Nanobody edits against phosphoribosyl-ATP pyrophosphatase

A lone arginine stands among the largely hydrophobic helical residues of this site on phosphoribosyl-ATP pyrophosphatase, a histidine biosynthesis enzyme from Alkalilimnicola ehrlichii. The binder was a 115-residue nanobody. All structures were models, and computation alone decided whether an edit helped, hurt or left binding unchanged.

Target sequence: MSEQRDILKALAEVLEERRQADPATSYVAKLHHKGLDAILKKVGEEATEAVVAAKGGDRSQVIYETADLWFHSLIMLSACDAGPDDVLAELERRFGLSGIDEKAARNGQ

Starting nanobody: QVQLQESGGGLVQAGGSLRLSCAASGSDIAIAAMTWYRQAPGKQREWVATMDFLGRTEYASSVEGRFTLSRDNAKNTVYLQMNSLKPEDTAVYYCNLRDHRGSYWGQGTQVTVSS

A model of the two together, with the target as the first chain:
């Protein structure tokens, strides 16, 4: 059983499964049925709400709106045949040990 | 708009069984946490059982072995099967749904267990 901090991976897996559910009863299936533009609109809206929450200075609201942004970003990734692991791999390439090791190797020392 | 409709409550003799239903609309229970609470007159609301989005269940010690959570994702409904009911189980039972937007409550269904 995965630990609780694997929540993004577990959520992404369920969201992928639910894209095949009945659009009449599943929010996720409904967004996919409407198409990419509907998903992208939600991502933009939630990003704006996160910005507004941060300008407002309410810590709990910032967390709330950021979670909703992440949720819809996972749906967007699913629509593009990607997942959170692909994003984490890209961050690791930029800032992690693999990126550092590659730069050190390339510099020929 | 998230709405929860509980049903299945009623009057039952001690030792009997009831099955509570909570039908959700406006949210997909397959990506939500579903919880039953109960509140007896004059007492604080008490956690009864939770099913997480992966279908894993946990129960309060007072009901474990007697109550069983299940769900039907196609009907967007969660069930609480209550067996071996005791007078102490008498309460209003509330369904709670927590999804990416927040927490939502049903109106409750009365369960009365007579001795």
């Amino acid at each position: 059983m995965s630990e609780q901090r694997d929540i993004l991976k577990a959520l992404a897996e369920v969201l992928e499964e639910r894209r095949q559910a009945d659009p009449a009863t599943s929010y996720v299936a409904k967004l996919h049925h409407k198409g990419l533009d509907a998903i992208l609109k939600k991502v933009g809206e939630e990003a704006t709400e996160a910005v507004v929450a941060a300008k407002g200075g309410d810590r709990s609201q910032v967390i709330y709106e950021t979670a909703d942004l992440w949720f819809h970003s996972l749906i967007m990734l699913s629509a593009c045949d990607a997942g959170p692991d692909d994003v984490l791999a890209e961050l690791e390439r930029r800032f992690g040990l693999s990126g550092i090791d590659e730069k050190a190797a390339r510099n020929g020392q | 708009q998230v709405q929860l409709q509980e049903s299945g409550g009623g009057l039952v003799q001690a030792g009997g069984s009831l099955r509570l239903s909570c039908a959700a609309s406006g949210s997909d229970i397959a990506i939500a946490a579903m919880t039953w609470y109960r509140q007896a007159p004059g007492k604080q609301r008490e956690w009864v059982a939770t099913m997480d989005f992966l279908g894993r269940t946990e129960y309060a010690s007072s009901v474990e072995g007697r109550f069983t959570l299940s769900r039907d994702n196609a009907k967007n409904t969660v069930y609480l099967q209550m067996n071996s009911l005791k007078p102490e189980d008498t309460a209003v039972y509330y369904c709670n749904l927590r999804d990416h937007r927040g927490s939502y409550w049903g109106q409750g269904t009365q369960v009365t267990v007579s001795s």

Residues are numbered sequentially along each chain, not by an antibody scheme. Each candidate was made from the best design so far, called the template, and compared with it. The first template was the starting nanobody, which had no reliable modelled position on the target.

1. Changing Leu54 to Arg in the nanobody's CDR2 gave a candidate that ranked higher. The complex now had a well-defined pose, with Arg54 hydrogen bonding to the backbone of target Glu3 and resting against Glu3 and Ala10. Arginine combines a long stem with hydrogen bond donors that leucine lacks, which may have helped position the loop. This became the template.

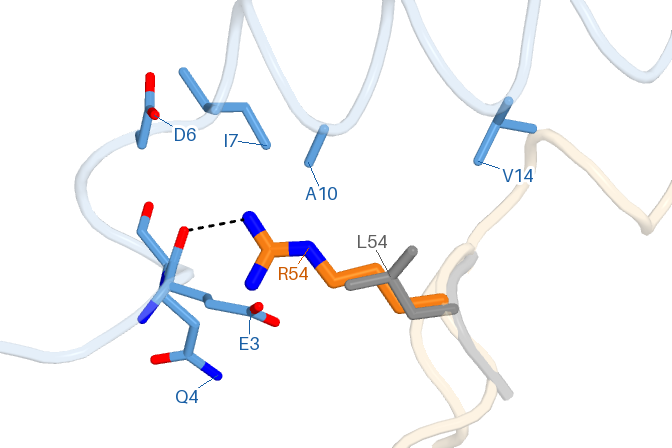
Leu54 to Arg near target Glu3 and Ala10, with the old side chain gray, the new one orange and target residues blue. Each close-up shows one of several predicted models, with close polar atoms joined by dashes; the text counts only contacts that most of the models share.

2. Arg101 to Asn, in CDR3, left the ranking about level. Both residues hydrogen bonded to target Tyr64 through their backbone, which probably explains why the side chain could be exchanged. The template kept Arg101.

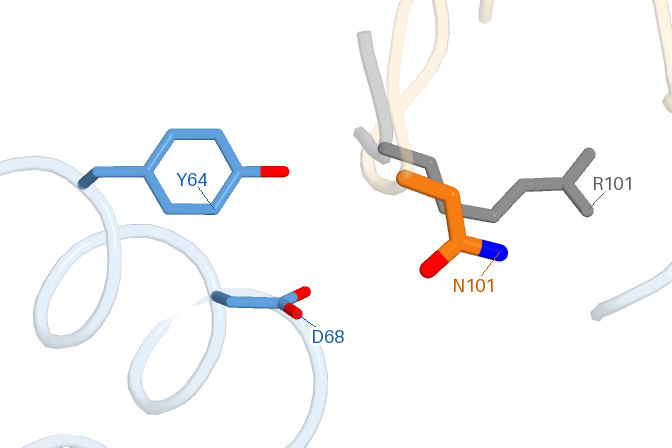
Arg101 to Asn, with target Tyr64 and Asp68.

3. With Ala30 to Lys in CDR1, the candidate ranked lower. Ala30 had sat against target Arg18, and the lysine variant could not be placed with confidence. A long, positively charged side chain may have been a poor neighbour for that arginine.

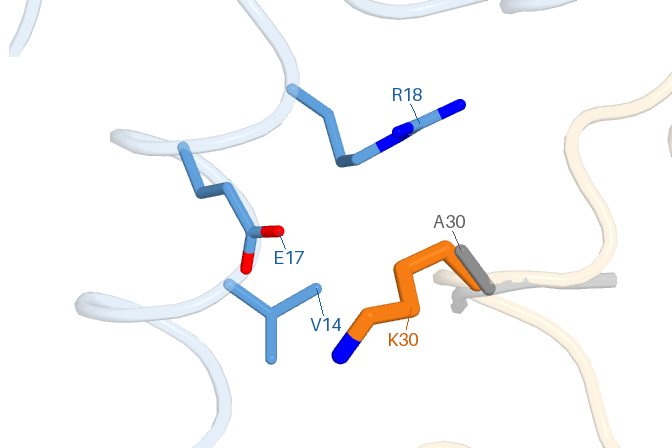
Ala30 to Lys beside target Val14, Glu17 and Arg18.

4. Ala30 to Trp together with His100 to Met ranked far lower. In the template, Ala30 touched target Arg18, while His100 in CDR3 lay against target Tyr27 and Phe71. No dependable pose remained. Crowding at position 30 or loss of the ring at 100 could have been responsible.

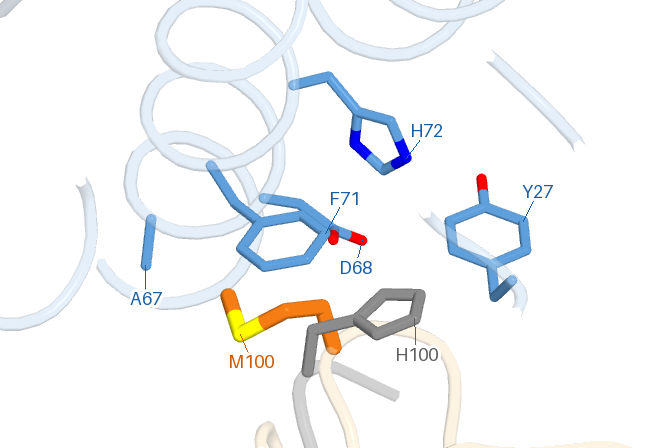
His100 to Met among target Tyr27, Asp68, Phe71 and His72.

5. Asp52 to Tyr, in CDR2, dropped the candidate far below the template. Asp52 had made no consistent contact with the target, yet the pose became uncertain without it. The contacts did not explain this, though the aspartate may have supported the shape of its own loop.

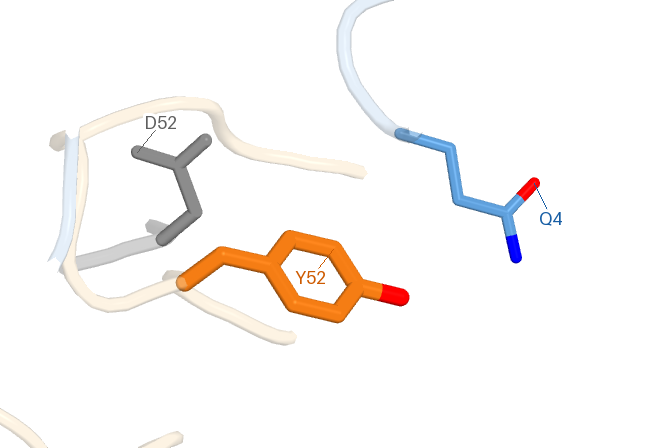
Asp52 to Tyr, with target Gln4.

6. The CDR1 pair Asp28 to Ser and Ile31 to Lys ranked much lower. Asp28 had formed a salt bridge with target Arg18 and a hydrogen bond with Ser26, while Ile31 nestled against target Val14, Leu15 and Val28. The candidate had no reliable pose. It removed a charge partner and brought a charge to a hydrophobic patch, and either could have been costly.

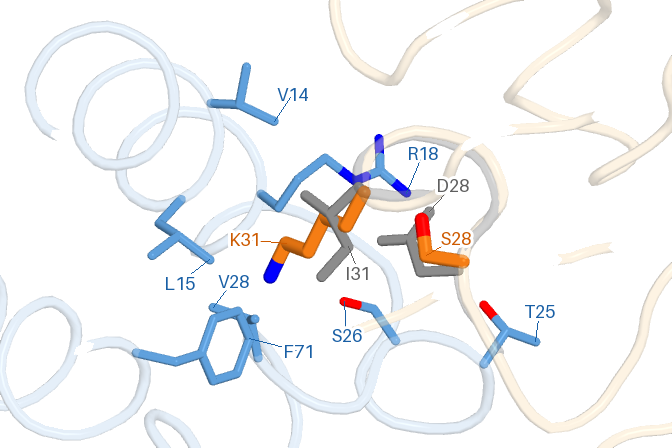
Asp28 to Ser and Ile31 to Lys, laid onto the earlier pose, with target Val14, Leu15, Arg18, Ser26 and Val28.

7. On its own, Asp28 to Leu also ranked far lower. Leucine is roughly the shape of aspartate but can neither pair with target Arg18 nor hydrogen bond to Ser26. The loss of a defined pose suggested that this polar chemistry helped anchor CDR1.

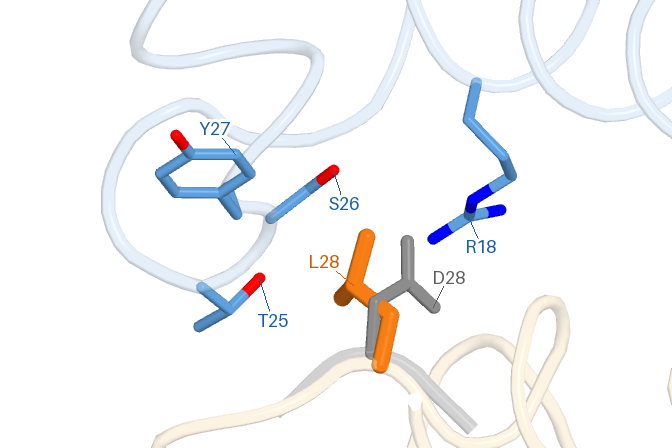
Asp28 to Leu, laid onto the earlier pose, near target Arg18 and Ser26.

8. A lower rank followed His100 to Tyr. Histidine had fitted against target Tyr27 and Phe71, whereas the tyrosine variant found no convincing placement. An aromatic ring alone was apparently not enough, and histidine's smaller size or ring nitrogens may have mattered.

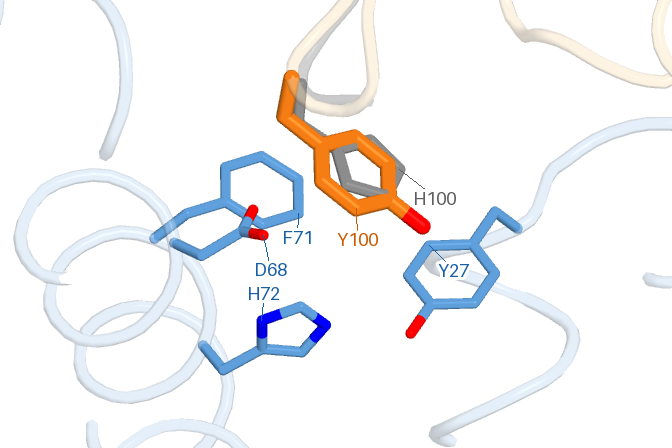
His100 to Tyr, with target Tyr27, Asp68, Phe71 and His72.

9. Combining Ile31 to Val with Asp52 to Arg ranked far lower, and the pose was again unresolved. Valine offered one carbon fewer to target Val14, Leu15 and Val28, and arginine reversed the charge at a position with no stable target contact. Their separate effects could not be told apart.

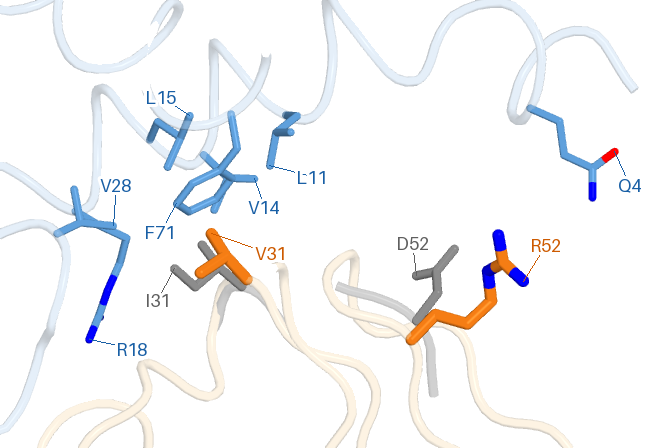
Ile31 to Val and Asp52 to Arg, with target Gln4, Val14, Leu15 and Val28.

10. Asp28 to Phe fell well below the template, with no trustworthy pose. An aromatic ring can stack on an arginine, but here it seemed no substitute for the salt bridge to target Arg18 and the hydrogen bond to Ser26.

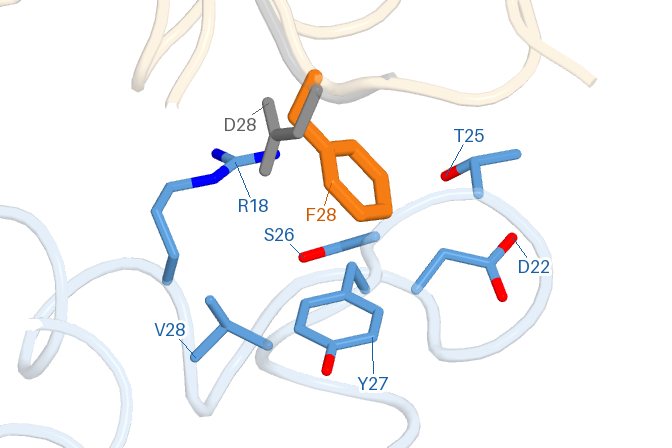
Asp28 to Phe, laid onto the earlier pose, near target Arg18, Ser26 and Tyr27.

11. Phe53 to Glu and Arg54 to Val, made together in CDR2, ranked much lower. Phe53 had covered target Ile7, Ala10, Leu11 and Val14, a nonpolar helix face ill suited to a carboxylate. Valine could not reproduce the side-chain hydrogen bonding of Arg54, which had reached the backbone of target Glu3. Either edit might explain why the pose was lost.

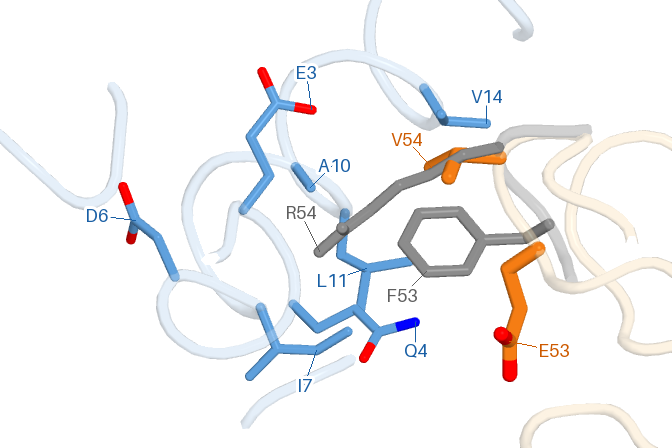
Phe53 to Glu and Arg54 to Val, laid onto the earlier pose, with target Glu3, Ile7, Ala10, Leu11 and Val14.

12. The candidate carrying Asp52 to Asn ranked lower. Asparagine kept the size but removed the charge, and even this left the placement uncertain. Along with the other replacements here, it hinted at an indirect role for the carboxylate that the target contacts did not reveal.

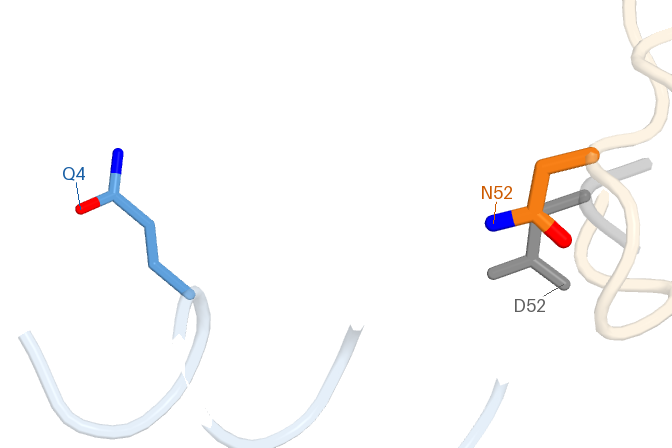
Asp52 to Asn, with target Gln4.

13. Asp28 to Tyr with His100 to Asn ranked far lower and gave no settled pose. The pair removed both the acid facing target Arg18 and the ring against target Tyr27 and Phe71. Single edits at each position had already ranked lower, so both may have contributed.

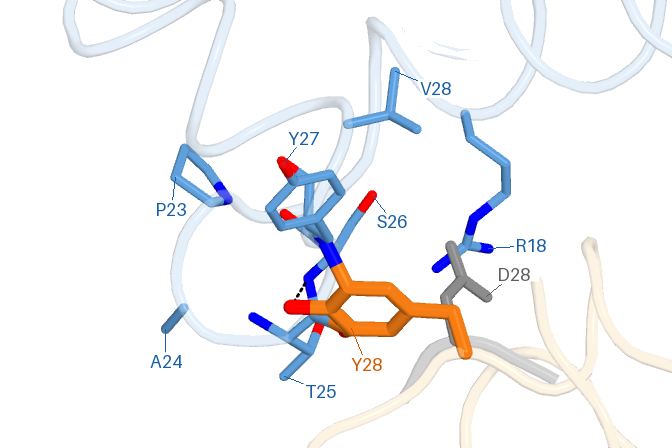
Asp28 to Tyr near target Arg18, Ser26, Tyr27 and Val28.

14. Arg56 to Lys, in CDR2, made no real difference to the rank. Arginine had rested on target Gln4, while lysine made no lasting contact, so that interaction seemed to count for little. The edit was not kept.

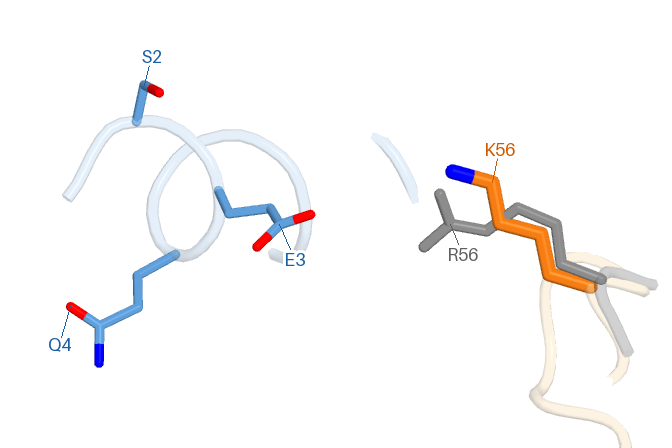
Arg56 to Lys near target Ser2, Glu3 and Gln4.

15. Arg56 to Tyr likewise ranked alongside the template. The contact with target Gln4 went again, this time with the positive charge, suggesting a tolerant position at the rim of the interface. Arg56 stayed.

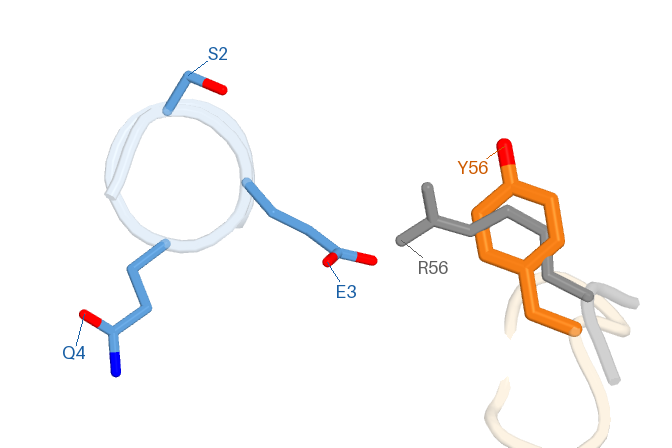
Arg56 to Tyr near target Ser2, Glu3 and Gln4.

16. With Asp28 to Glu, the ranking held about steady. Glutamate preserved the salt bridge to target Arg18 and the hydrogen bond to Ser26. It also touched target Tyr27 and Val28 and hydrogen bonded to their backbone, without evident gain. As the only replacement here that kept both charge and rank, it pointed to the carboxylate as the important feature. The template retained Asp28.

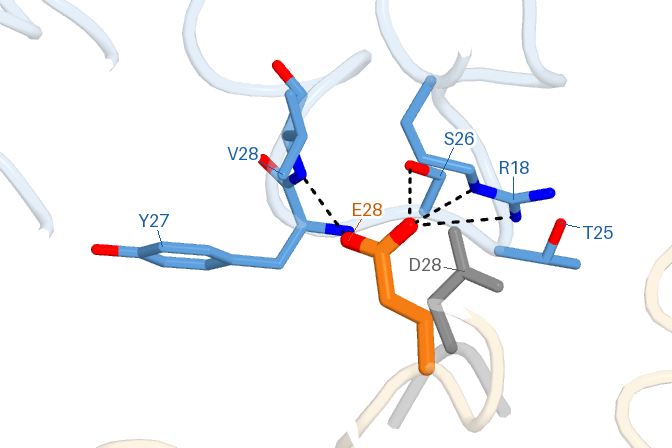
Asp28 to Glu, with target Arg18, Ser26, Tyr27 and Val28.

17. Ala30 to Pro ranked higher. Proline lay against target Arg18 as alanine had, but its surroundings shifted. Nanobody Ser25 now touched target Thr25, and nanobody Gly26 and Ser27 made backbone-to-backbone hydrogen bonds with that threonine. Meanwhile Ile31 lost contact with target Leu15, Phe53 with Val14, and Arg54 with Ala10. Proline restricts the backbone and may have held CDR1 in a shape suited to the target loop. This became the template.

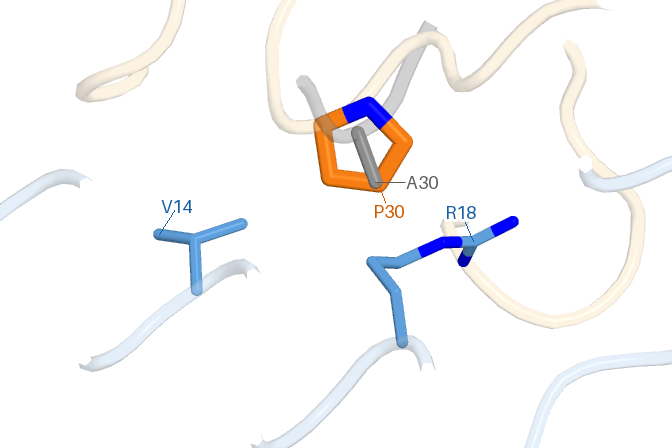
Ala30 to Pro beside target Val14 and Arg18.

18. Pro30 to Arg plus Ile31 to Val ranked lower. Arg30 still touched target Arg18 and gained a salt bridge to Glu17. Position 31 exchanged target Val14 for Leu15 while keeping Phe71, and Phe53 and Arg54 regained Val14 and Ala10. However, the contacts of nanobody residues 25 to 27 with target Thr25 vanished. That was consistent with proline supporting the backbone pairing, although the valine may have shared the blame.

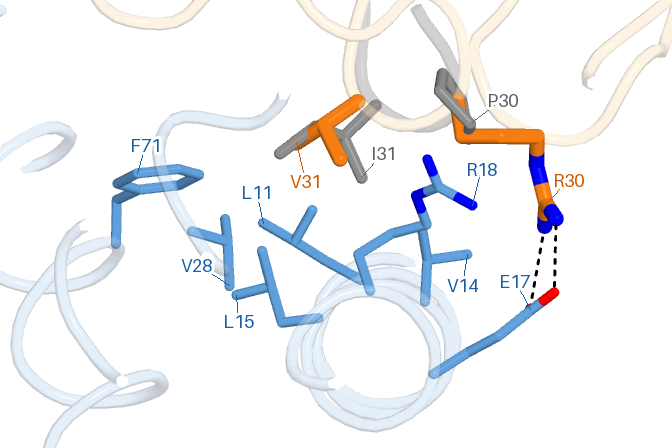
Pro30 to Arg and Ile31 to Val, with target Val14, Leu15, Glu17, Arg18 and Phe71.

19. Ile31 to Leu with Arg101 to Asp ranked far higher. Leu31 kept the contacts with target Val14 and Phe71 and added Leu15, perhaps because its branch point, farther from the backbone, fitted the patch better. Asp101 kept the backbone hydrogen bond to target Tyr64, lost the arginine's contact with Tyr27 and sat near the like charge of Asp68. The leucine offered the readier explanation, but neither edit was tested alone. Both were carried forward.

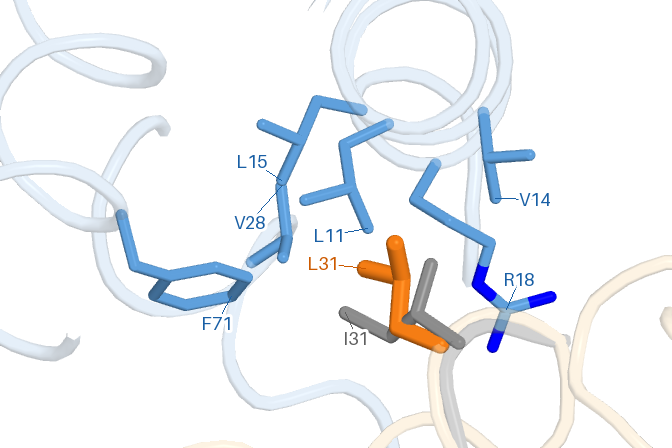
Ile31 to Leu among target Val14, Leu15 and Phe71.

That candidate was the best overall, combining Leu54 to Arg, Ala30 to Pro, Ile31 to Leu and Arg101 to Asp. It ranked far above the start and had a confidently predicted interface.

Final nanobody: QVQLQESGGGLVQAGGSLRLSCAASGSDIPLAAMTWYRQAPGKQREWVATMDFRGRTEYASSVEGRFTLSRDNAKNTVYLQMNSLKPEDTAVYYCNLRDHDGSYWGQGTQVTVSS

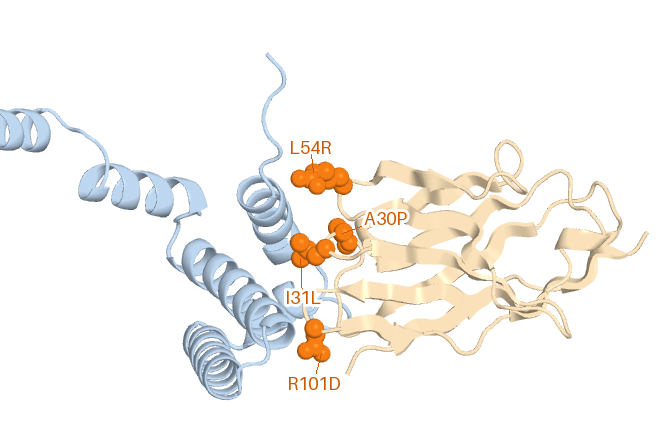
The final complex, with the target pale blue, the nanobody pale orange and side chains that differ from the start as orange spheres.

For this target, the predictions favored an acid at nanobody position 28, Asp or Glu, to pair with target Arg18 and hydrogen bond to the stretch from Ser26 to Val28. Framework Asn73 and Asn76 of the nanobody also hydrogen bonded to Arg18 in the final model. Proline was preferred at position 30, accompanied by backbone pairing with target Thr25.

The nonpolar surface was best served by Leu31 against target Val14, Leu15 and Phe71, and by Phe53 against target Ile7, Ala10 and Leu11, although both positions were edited only in combination. His100 suited target Tyr27, Phe71 and His72, and finished with a hydrogen bond to Asp68. Arg54 helped early but was not among the final contacts. Position 56 was tolerant, and position 101 held target Tyr64 through its backbone with every side chain tried.

The predictions argued against removing the acid at 28, placing long or bulky side chains at 30, putting charges at 31 or 53, and replacing His100. They also favored keeping Asp52, even though it made no steady contact with the target.